# Mutating an antibody Fv against a DUF6888 protein

The target was a DUF6888 domain-containing protein from Cyanobacteriota.

Target sequence: MPTVEQALSCVRVCQMLSNLYQQIYLFRYDSNYKTIFILARNDNNEELQIVIFANGIWRFIDDETQL

Starting design: VH: QVQLVQSGAEVKKPGASVKVSCKAFGYTFTYYGMHWVRQAPGQGLEWVGWIRPMAGSTQYAQKFQGRVTMTRDTSISTAYMELSRLRSDDTAVYYCARGNSLGSRTAMAYWGQGTMVTVSS VL: DIQMTQSPSSVSASVGDRVTIACQASQSISSYLNWYQQRPGKAPQLLIYKASNLHSGVPSRFSGSGSGTDFTLTINSLQPEDFATYYCQQSYSRPFTFGGGTKLEIK

All structures and effects on binding here were computed, so they are presumably sensible estimates, but none was measured.

## Variant 1: heavy G103->F / light R94->N

With heavy G103->F / light R94->N (numbered sequentially along each chain), the binder was expected to bind far less tightly than the starting design. Heavy G103, in CDR-H3, had grazed target L48 and F60. Light R94, in CDR-L3, had hydrogen-bonded to the backbone of target D62 and D63.

The variant could not be placed reliably on the target. A phenyl ring may have overfilled the space beside glycine, or the shorter asparagine may have fallen out of reach. The starting design remained the incumbent.

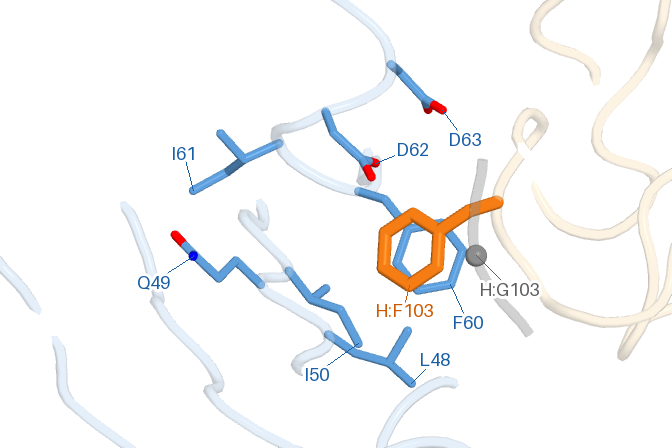
Heavy G103->F is overlaid on the earlier pose near target L48 and F60, with the old side chain gray, the new one orange and target residues blue. Each close-up shows one of several predicted models, with close polar atoms joined by dashes; the text goes by what most predictions agree on, which may be fewer bonds.

## Variant 2: heavy S57->N

When heavy S57->N was put into the binder, predicted affinity rose. This CDR-H2 serine had made no lasting contact, whereas asparagine lay against target R59 and hydrogen-bonded to target D63 and E64. Its longer amide side chain probably reached partners that serine could not. Heavy R52 and S104 also gained contacts with target D63, although light S93 left target Q66. This variant became the incumbent.

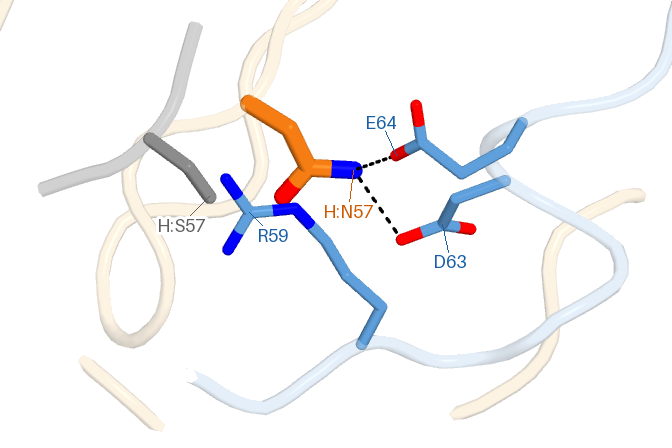
Heavy S57->N is shown with target R59, D63 and E64.

## Variant 3: heavy N100->T

The predicted effect of heavy N100->T on binding, judged against the incumbent, was a large reduction. The CDR-H3 asparagine had only brushed target N44, yet threonine left no dependable model of the complex. That contact did not explain the result, though a beta-branched residue might have distorted the loop. Asparagine was kept.

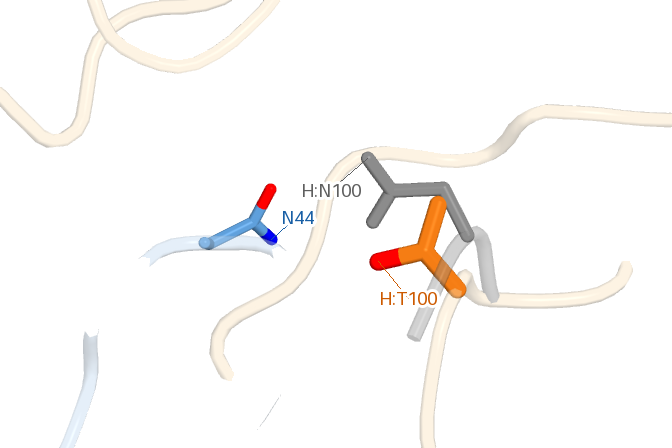
Heavy N100->T is overlaid on the earlier pose beside target N44.

## Variant 4: heavy R105->Y / heavy T106->S

With heavy R105->Y / heavy T106->S, much weaker binding was expected. In CDR-H3, R105 had rested against target L67, while T106 had no regular partner. How the variant sat on the target was uncertain. Removing a positive charge near acidic target E46 and D62 could have hurt, as could a change in loop shape. Neither mutation was retained.

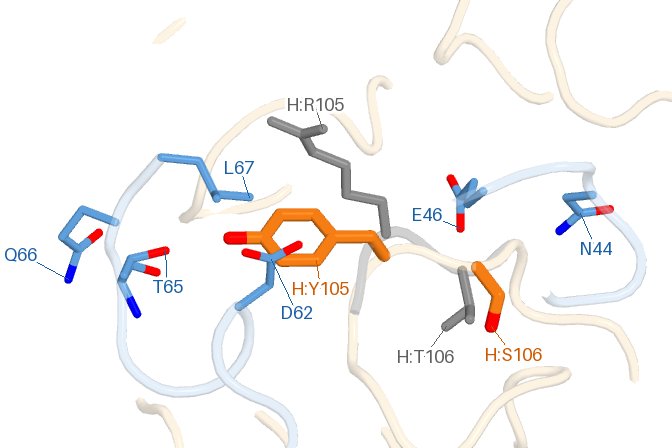
Heavy R105->Y / heavy T106->S is overlaid on the earlier pose near target E46, D62 and L67.

## Variant 5: heavy R105->K / light K50->Y

When heavy R105->K / light K50->Y went into the binder, computed affinity fell. Heavy 105 traded its contact with target L67 for target E46, which the lysine touched and hydrogen-bonded through its own backbone. Light 50, in CDR-L2, moved from target E46 to N44 and N45, with a hydrogen bond to the latter.

Meanwhile, heavy N57 lost its hydrogen bond to target E64, and heavy S104 lost one to the backbone of target D63 while gaining one to target E46. The new contacts apparently did not repay those given up, and the incumbent stood.

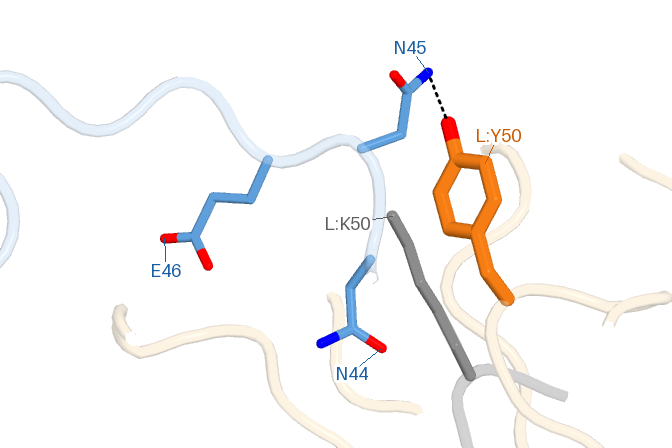
Light K50->Y is shown with target N44, N45 and E46.

## Variant 6: heavy Y31->V

The modelled effect of heavy Y31->V was a steep drop in binding. This CDR-H1 tyrosine had covered target M16, N19 and L20 on a helix and hydrogen-bonded to N19. With valine, no convincing complex emerged. Valine is hydrophobic but short and has no hydroxyl, which suggested that this patch needed reach, a broad surface or a polar tip. Tyrosine stayed.

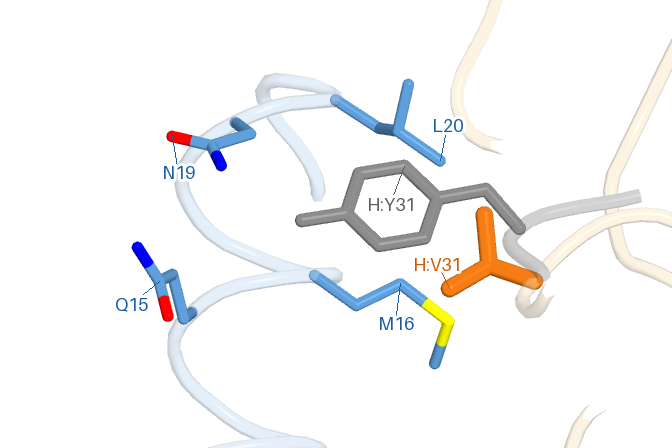
Heavy Y31->V is overlaid on the earlier pose near target M16, N19 and L20.

## Variant 7: light Y32->K / light R94->Y

With light Y32->K / light R94->Y, the binder was expected to bind more tightly. In CDR-L1, Y32 had touched and hydrogen-bonded to target E46, and lysine replaced this with a salt bridge. Light 94 gave up a salt bridge to target D63, but its tyrosine lay against target D63 and T65 and hydrogen-bonded to the backbone of D62 and D63.

Heavy R105 also engaged target D62, while heavy N57 lost its bond to target E64. The positive charge may have been better placed at light 32, but neither mutation was tested alone. Both were carried forward.

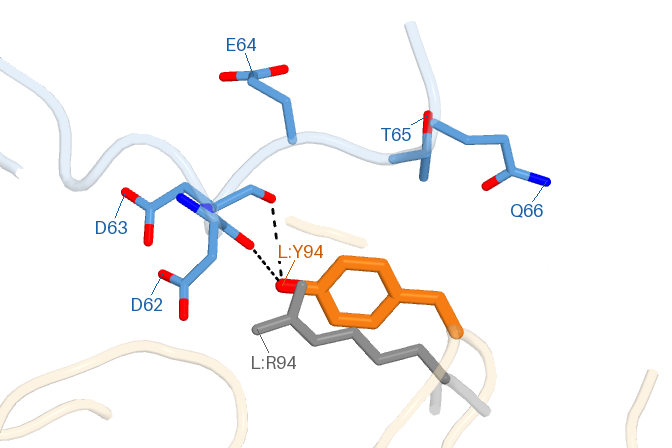
Light R94->Y is shown with target D62, D63 and T65.

## Variant 8: heavy Y31->N / light Y94->D

When heavy Y31->N / light Y94->D was introduced, predicted affinity fell sharply. Heavy Y31 had covered the target helix around N19, and light Y94 had held the backbone of target D62 and D63. No trustworthy arrangement was found without them. Asparagine, like valine, probably covered too little of the helix, and aspartate may have been repelled by the acidic target residues. Both tyrosines were kept.

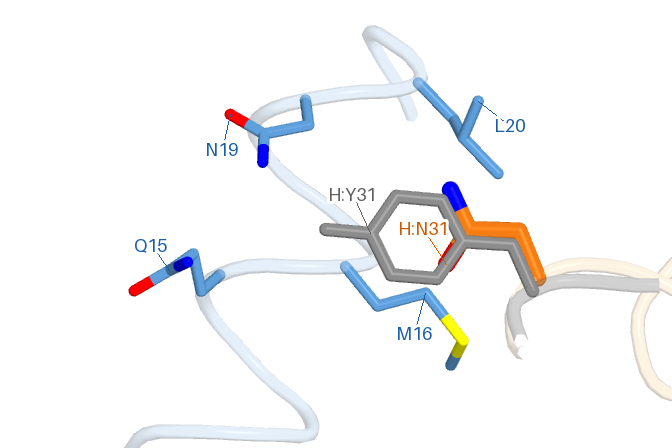
Heavy Y31->N is overlaid on the earlier pose near target M16, N19 and L20.

## Variant 9: heavy N57->G / heavy Q59->R

The computed effect of heavy N57->G / heavy Q59->R on binding was a reduction. Glycine lost the asparagine's contact with target R59 and its hydrogen bond to target D63. Nearby in CDR-H2, Q59 had bonded to the backbone of target D63, whereas arginine merely skimmed target D63 through Q66. Extra positive charge beside an acidic stretch seemed a poor substitute for well-placed hydrogen bonds. The incumbent was unchanged.

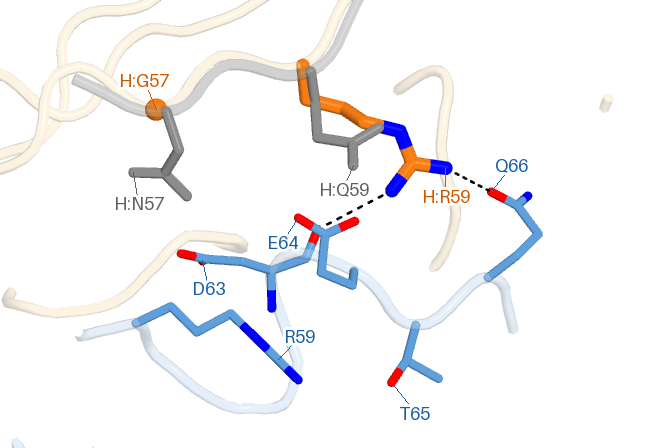
Heavy N57->G / heavy Q59->R is shown with target R59, D63 and E64.

## Variant 10: heavy S101->Q

With heavy S101->Q, the binder was expected to bind less tightly. The CDR-H3 serine had hydrogen-bonded to target N42, while glutamine made only glancing contact with target N42, N44 and E46. Heavy Y32 also left target L20, although heavy R105 and light K50 gained salt bridges. A long polar side chain seemed ill suited here, but these mixed changes singled out no cause. Glutamine was not adopted.

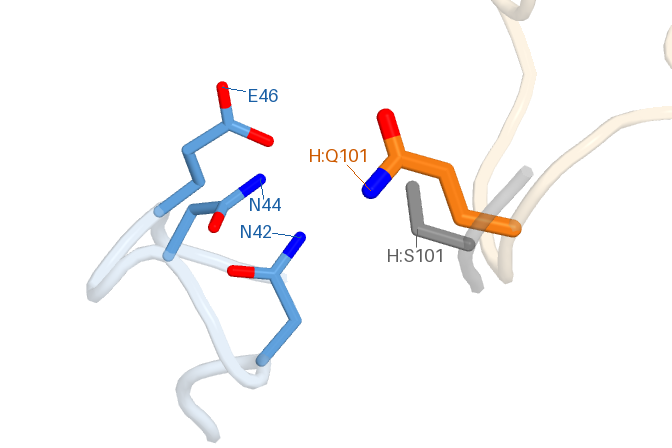
Heavy S101->Q is shown with target N42, N44 and E46.

## Variant 11: heavy N57->I / heavy S104->I

Putting heavy N57->I / heavy S104->I into the binder greatly lowered its predicted affinity. Heavy N57 had hydrogen-bonded to target D63, and heavy S104, in CDR-H3, to both target D62 and D63. The variant's position on the target was unresolved. Isoleucine side chains cannot form hydrogen bonds, so they probably deprived these carboxylates of partners. Both mutations were dropped.

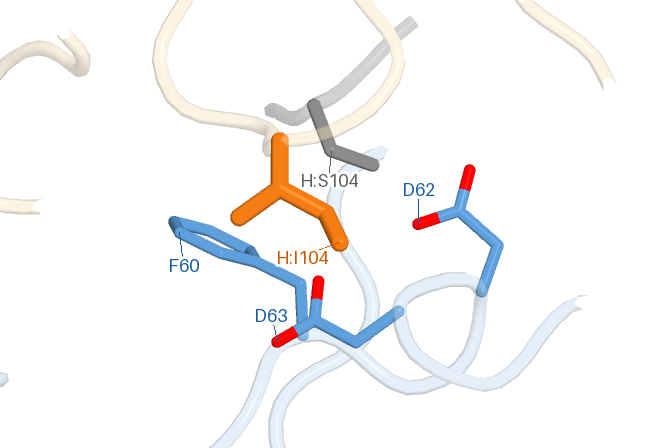
Heavy S104->I is shown with target F60, D62 and D63.

## Variant 12: heavy A55->W / heavy S104->H

Judged against the incumbent, the predicted effect of heavy A55->W / heavy S104->H was a large loss of binding. Heavy A55, in CDR-H2, had nestled against target W58, and heavy S104 against target D63. No reliable complex was obtained. Histidine can form hydrogen bonds, so excess bulk at either site was a plausible cause. The two small residues stayed.

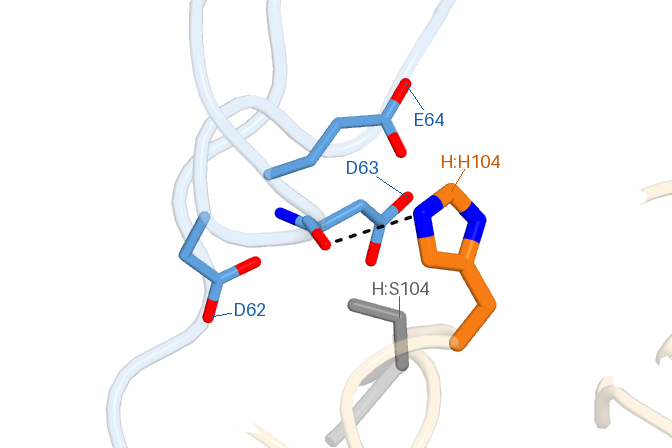
Heavy S104->H is shown with target D62, D63 and E64.

## Variant 13: heavy A55->Y / heavy N57->Y

With heavy A55->Y / heavy N57->Y, the binder was expected to bind far less tightly. The original pair had met target W58, R59 and D63, but the tyrosines' contacts could not be assigned with confidence. Two large rings may have crowded CDR-H2 against the target strand. The incumbent held.

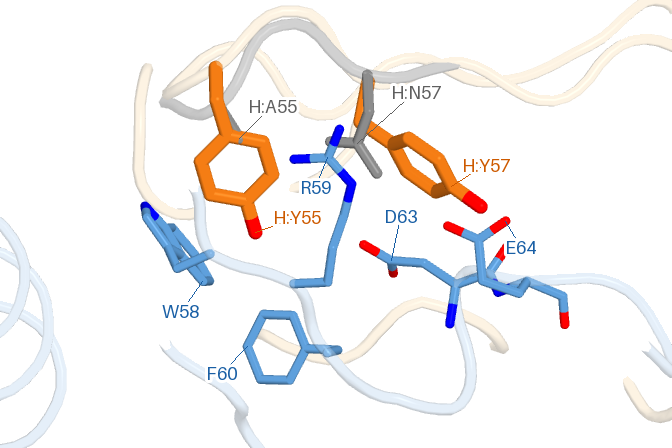
Heavy A55->Y / heavy N57->Y is overlaid on the earlier pose near target W58, R59 and D63.

## Variant 14: heavy S101->I / light K50->F

When heavy S101->I / light K50->F was put into the binder, predicted affinity rose greatly. Isoleucine gave up serine's hydrogen bond to target N42 and lightly touched target N42, D43, N44 and E46. Light K50 had bonded to the backbone of target N44 and leaned on target E46, whereas phenylalanine lay against N44.

Elsewhere, heavy L102 reached target F60, heavy R105 formed a salt bridge with target D62, and light S93 bonded to the backbone of target L67. A few contacts lapsed, including that of light Y49 with target N44. The hydrophobic pair may have seated the loops better, though neither mutation could be credited alone. Since glutamine and isoleucine at heavy 101 both lost the bond to target N42, with opposite outcomes, that bond appeared dispensable in at least this setting. This variant became the incumbent.

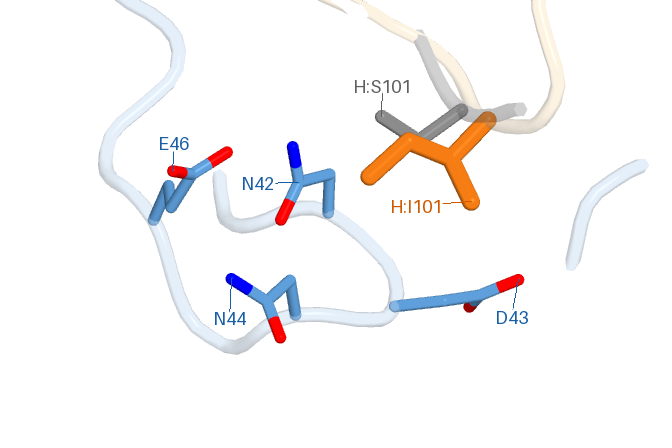
Heavy S101->I is shown with target N42, D43, N44 and E46.

## Variant 15: heavy A55->V / heavy R105->H

The computed effect of heavy A55->V / heavy R105->H was a severe reduction in binding. Alanine had touched target W58, while arginine had made a salt bridge to target D62 and hydrogen bonds to the backbone of target D62 and T65. The variant had no well-defined placement. Histidine, shorter and mostly neutral, was unlikely to reproduce those bonds, and valine may have added crowding. Neither was kept.

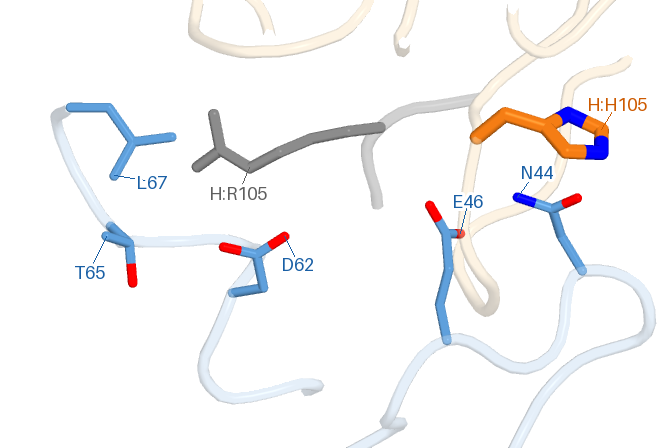
Heavy R105->H is overlaid on the earlier pose near target D62, T65 and L67.

## Variant 16: heavy Y32->F / heavy R52->S

With heavy Y32->F / heavy R52->S, far weaker binding was expected. Heavy Y32, in CDR-H1, had contacted target L20. Heavy R52, in CDR-H2, had stretched over target W58 and F60 and formed a salt bridge with target D63. The new complex was too uncertain to interpret. Phenylalanine preserved the ring, so losing arginine was the likelier cause, though this was not isolated. The incumbent remained.

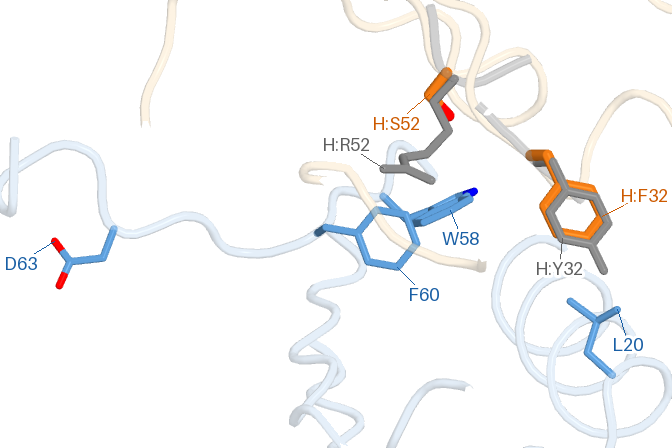
Heavy Y32->F / heavy R52->S is shown with target L20, W58, F60 and D63.

## Variant 17: light Y94->H

When light Y94->H was introduced, modelled affinity fell steeply. Tyrosine had hydrogen-bonded to the backbone of target D63, and with histidine no credible binding geometry appeared. Arginine and tyrosine had both reached that backbone, so histidine may have been too short. Tyrosine was retained.

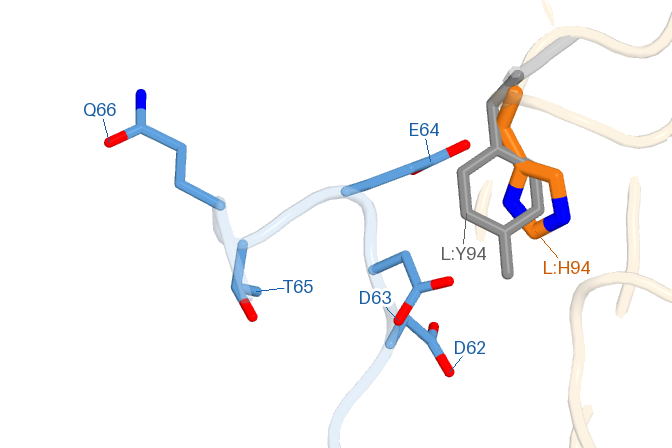
Light Y94->H is shown with target D62 through Q66.

## The resulting design

Variant 14 was the best overall and was predicted to bind far better than the start. It carried heavy S57->N / heavy S101->I / light Y32->K / light K50->F / light R94->Y, and its interface was modelled with confidence.

Final design: VH: QVQLVQSGAEVKKPGASVKVSCKAFGYTFTYYGMHWVRQAPGQGLEWVGWIRPMAGNTQYAQKFQGRVTMTRDTSISTAYMELSRLRSDDTAVYYCARGNILGSRTAMAYWGQGTMVTVSS VL: DIQMTQSPSSVSASVGDRVTIACQASQSISSKLNWYQQRPGKAPQLLIYFASNLHSGVPSRFSGSGSGTDFTLTINSLQPEDFATYYCQQSYSYPFTFGGGTKLEIK

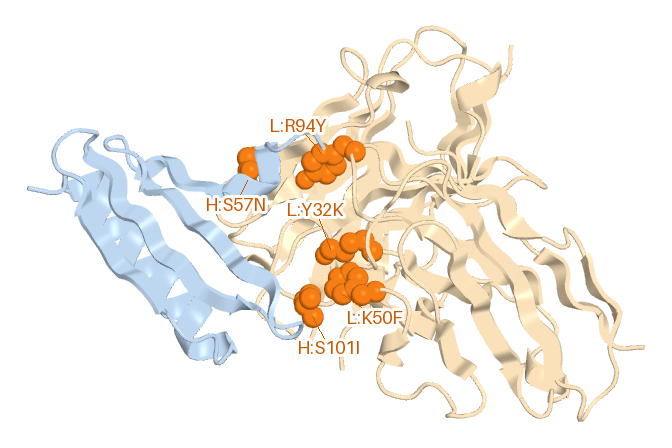
The whole final complex is shown with the target pale blue, the binder pale orange and side chains that differ from the start as orange spheres.

## What the target wanted from a binder

Around acidic target D62, D63 and E64, the predictions favored well-placed charges and hydrogen-bond donors: arginines at heavy 52 and 105, asparagine at heavy 57, glutamine at heavy 59, serine at heavy 104 and tyrosine at light 94.

On the hydrophobic surface, they favored tyrosine at heavy 31 over target M16 and L20, with its hydrogen bond to target N19. Heavy M54 and L102, never varied, between them covered target M16, L48, W58 and F60. Near target N42 to E46, the preferred combination was lysine at light 32, phenylalanine at light 50 and isoleucine at heavy 101, each adopted as part of a double mutation.

The predictions argued against shorter side chains at heavy 31 and light 94, threonine at heavy 100 and glutamine at heavy 101. Less directly, through paired mutations, they also disfavored bulk at heavy 55, 103 and 104, and replacing either arginine beside the acidic stretch.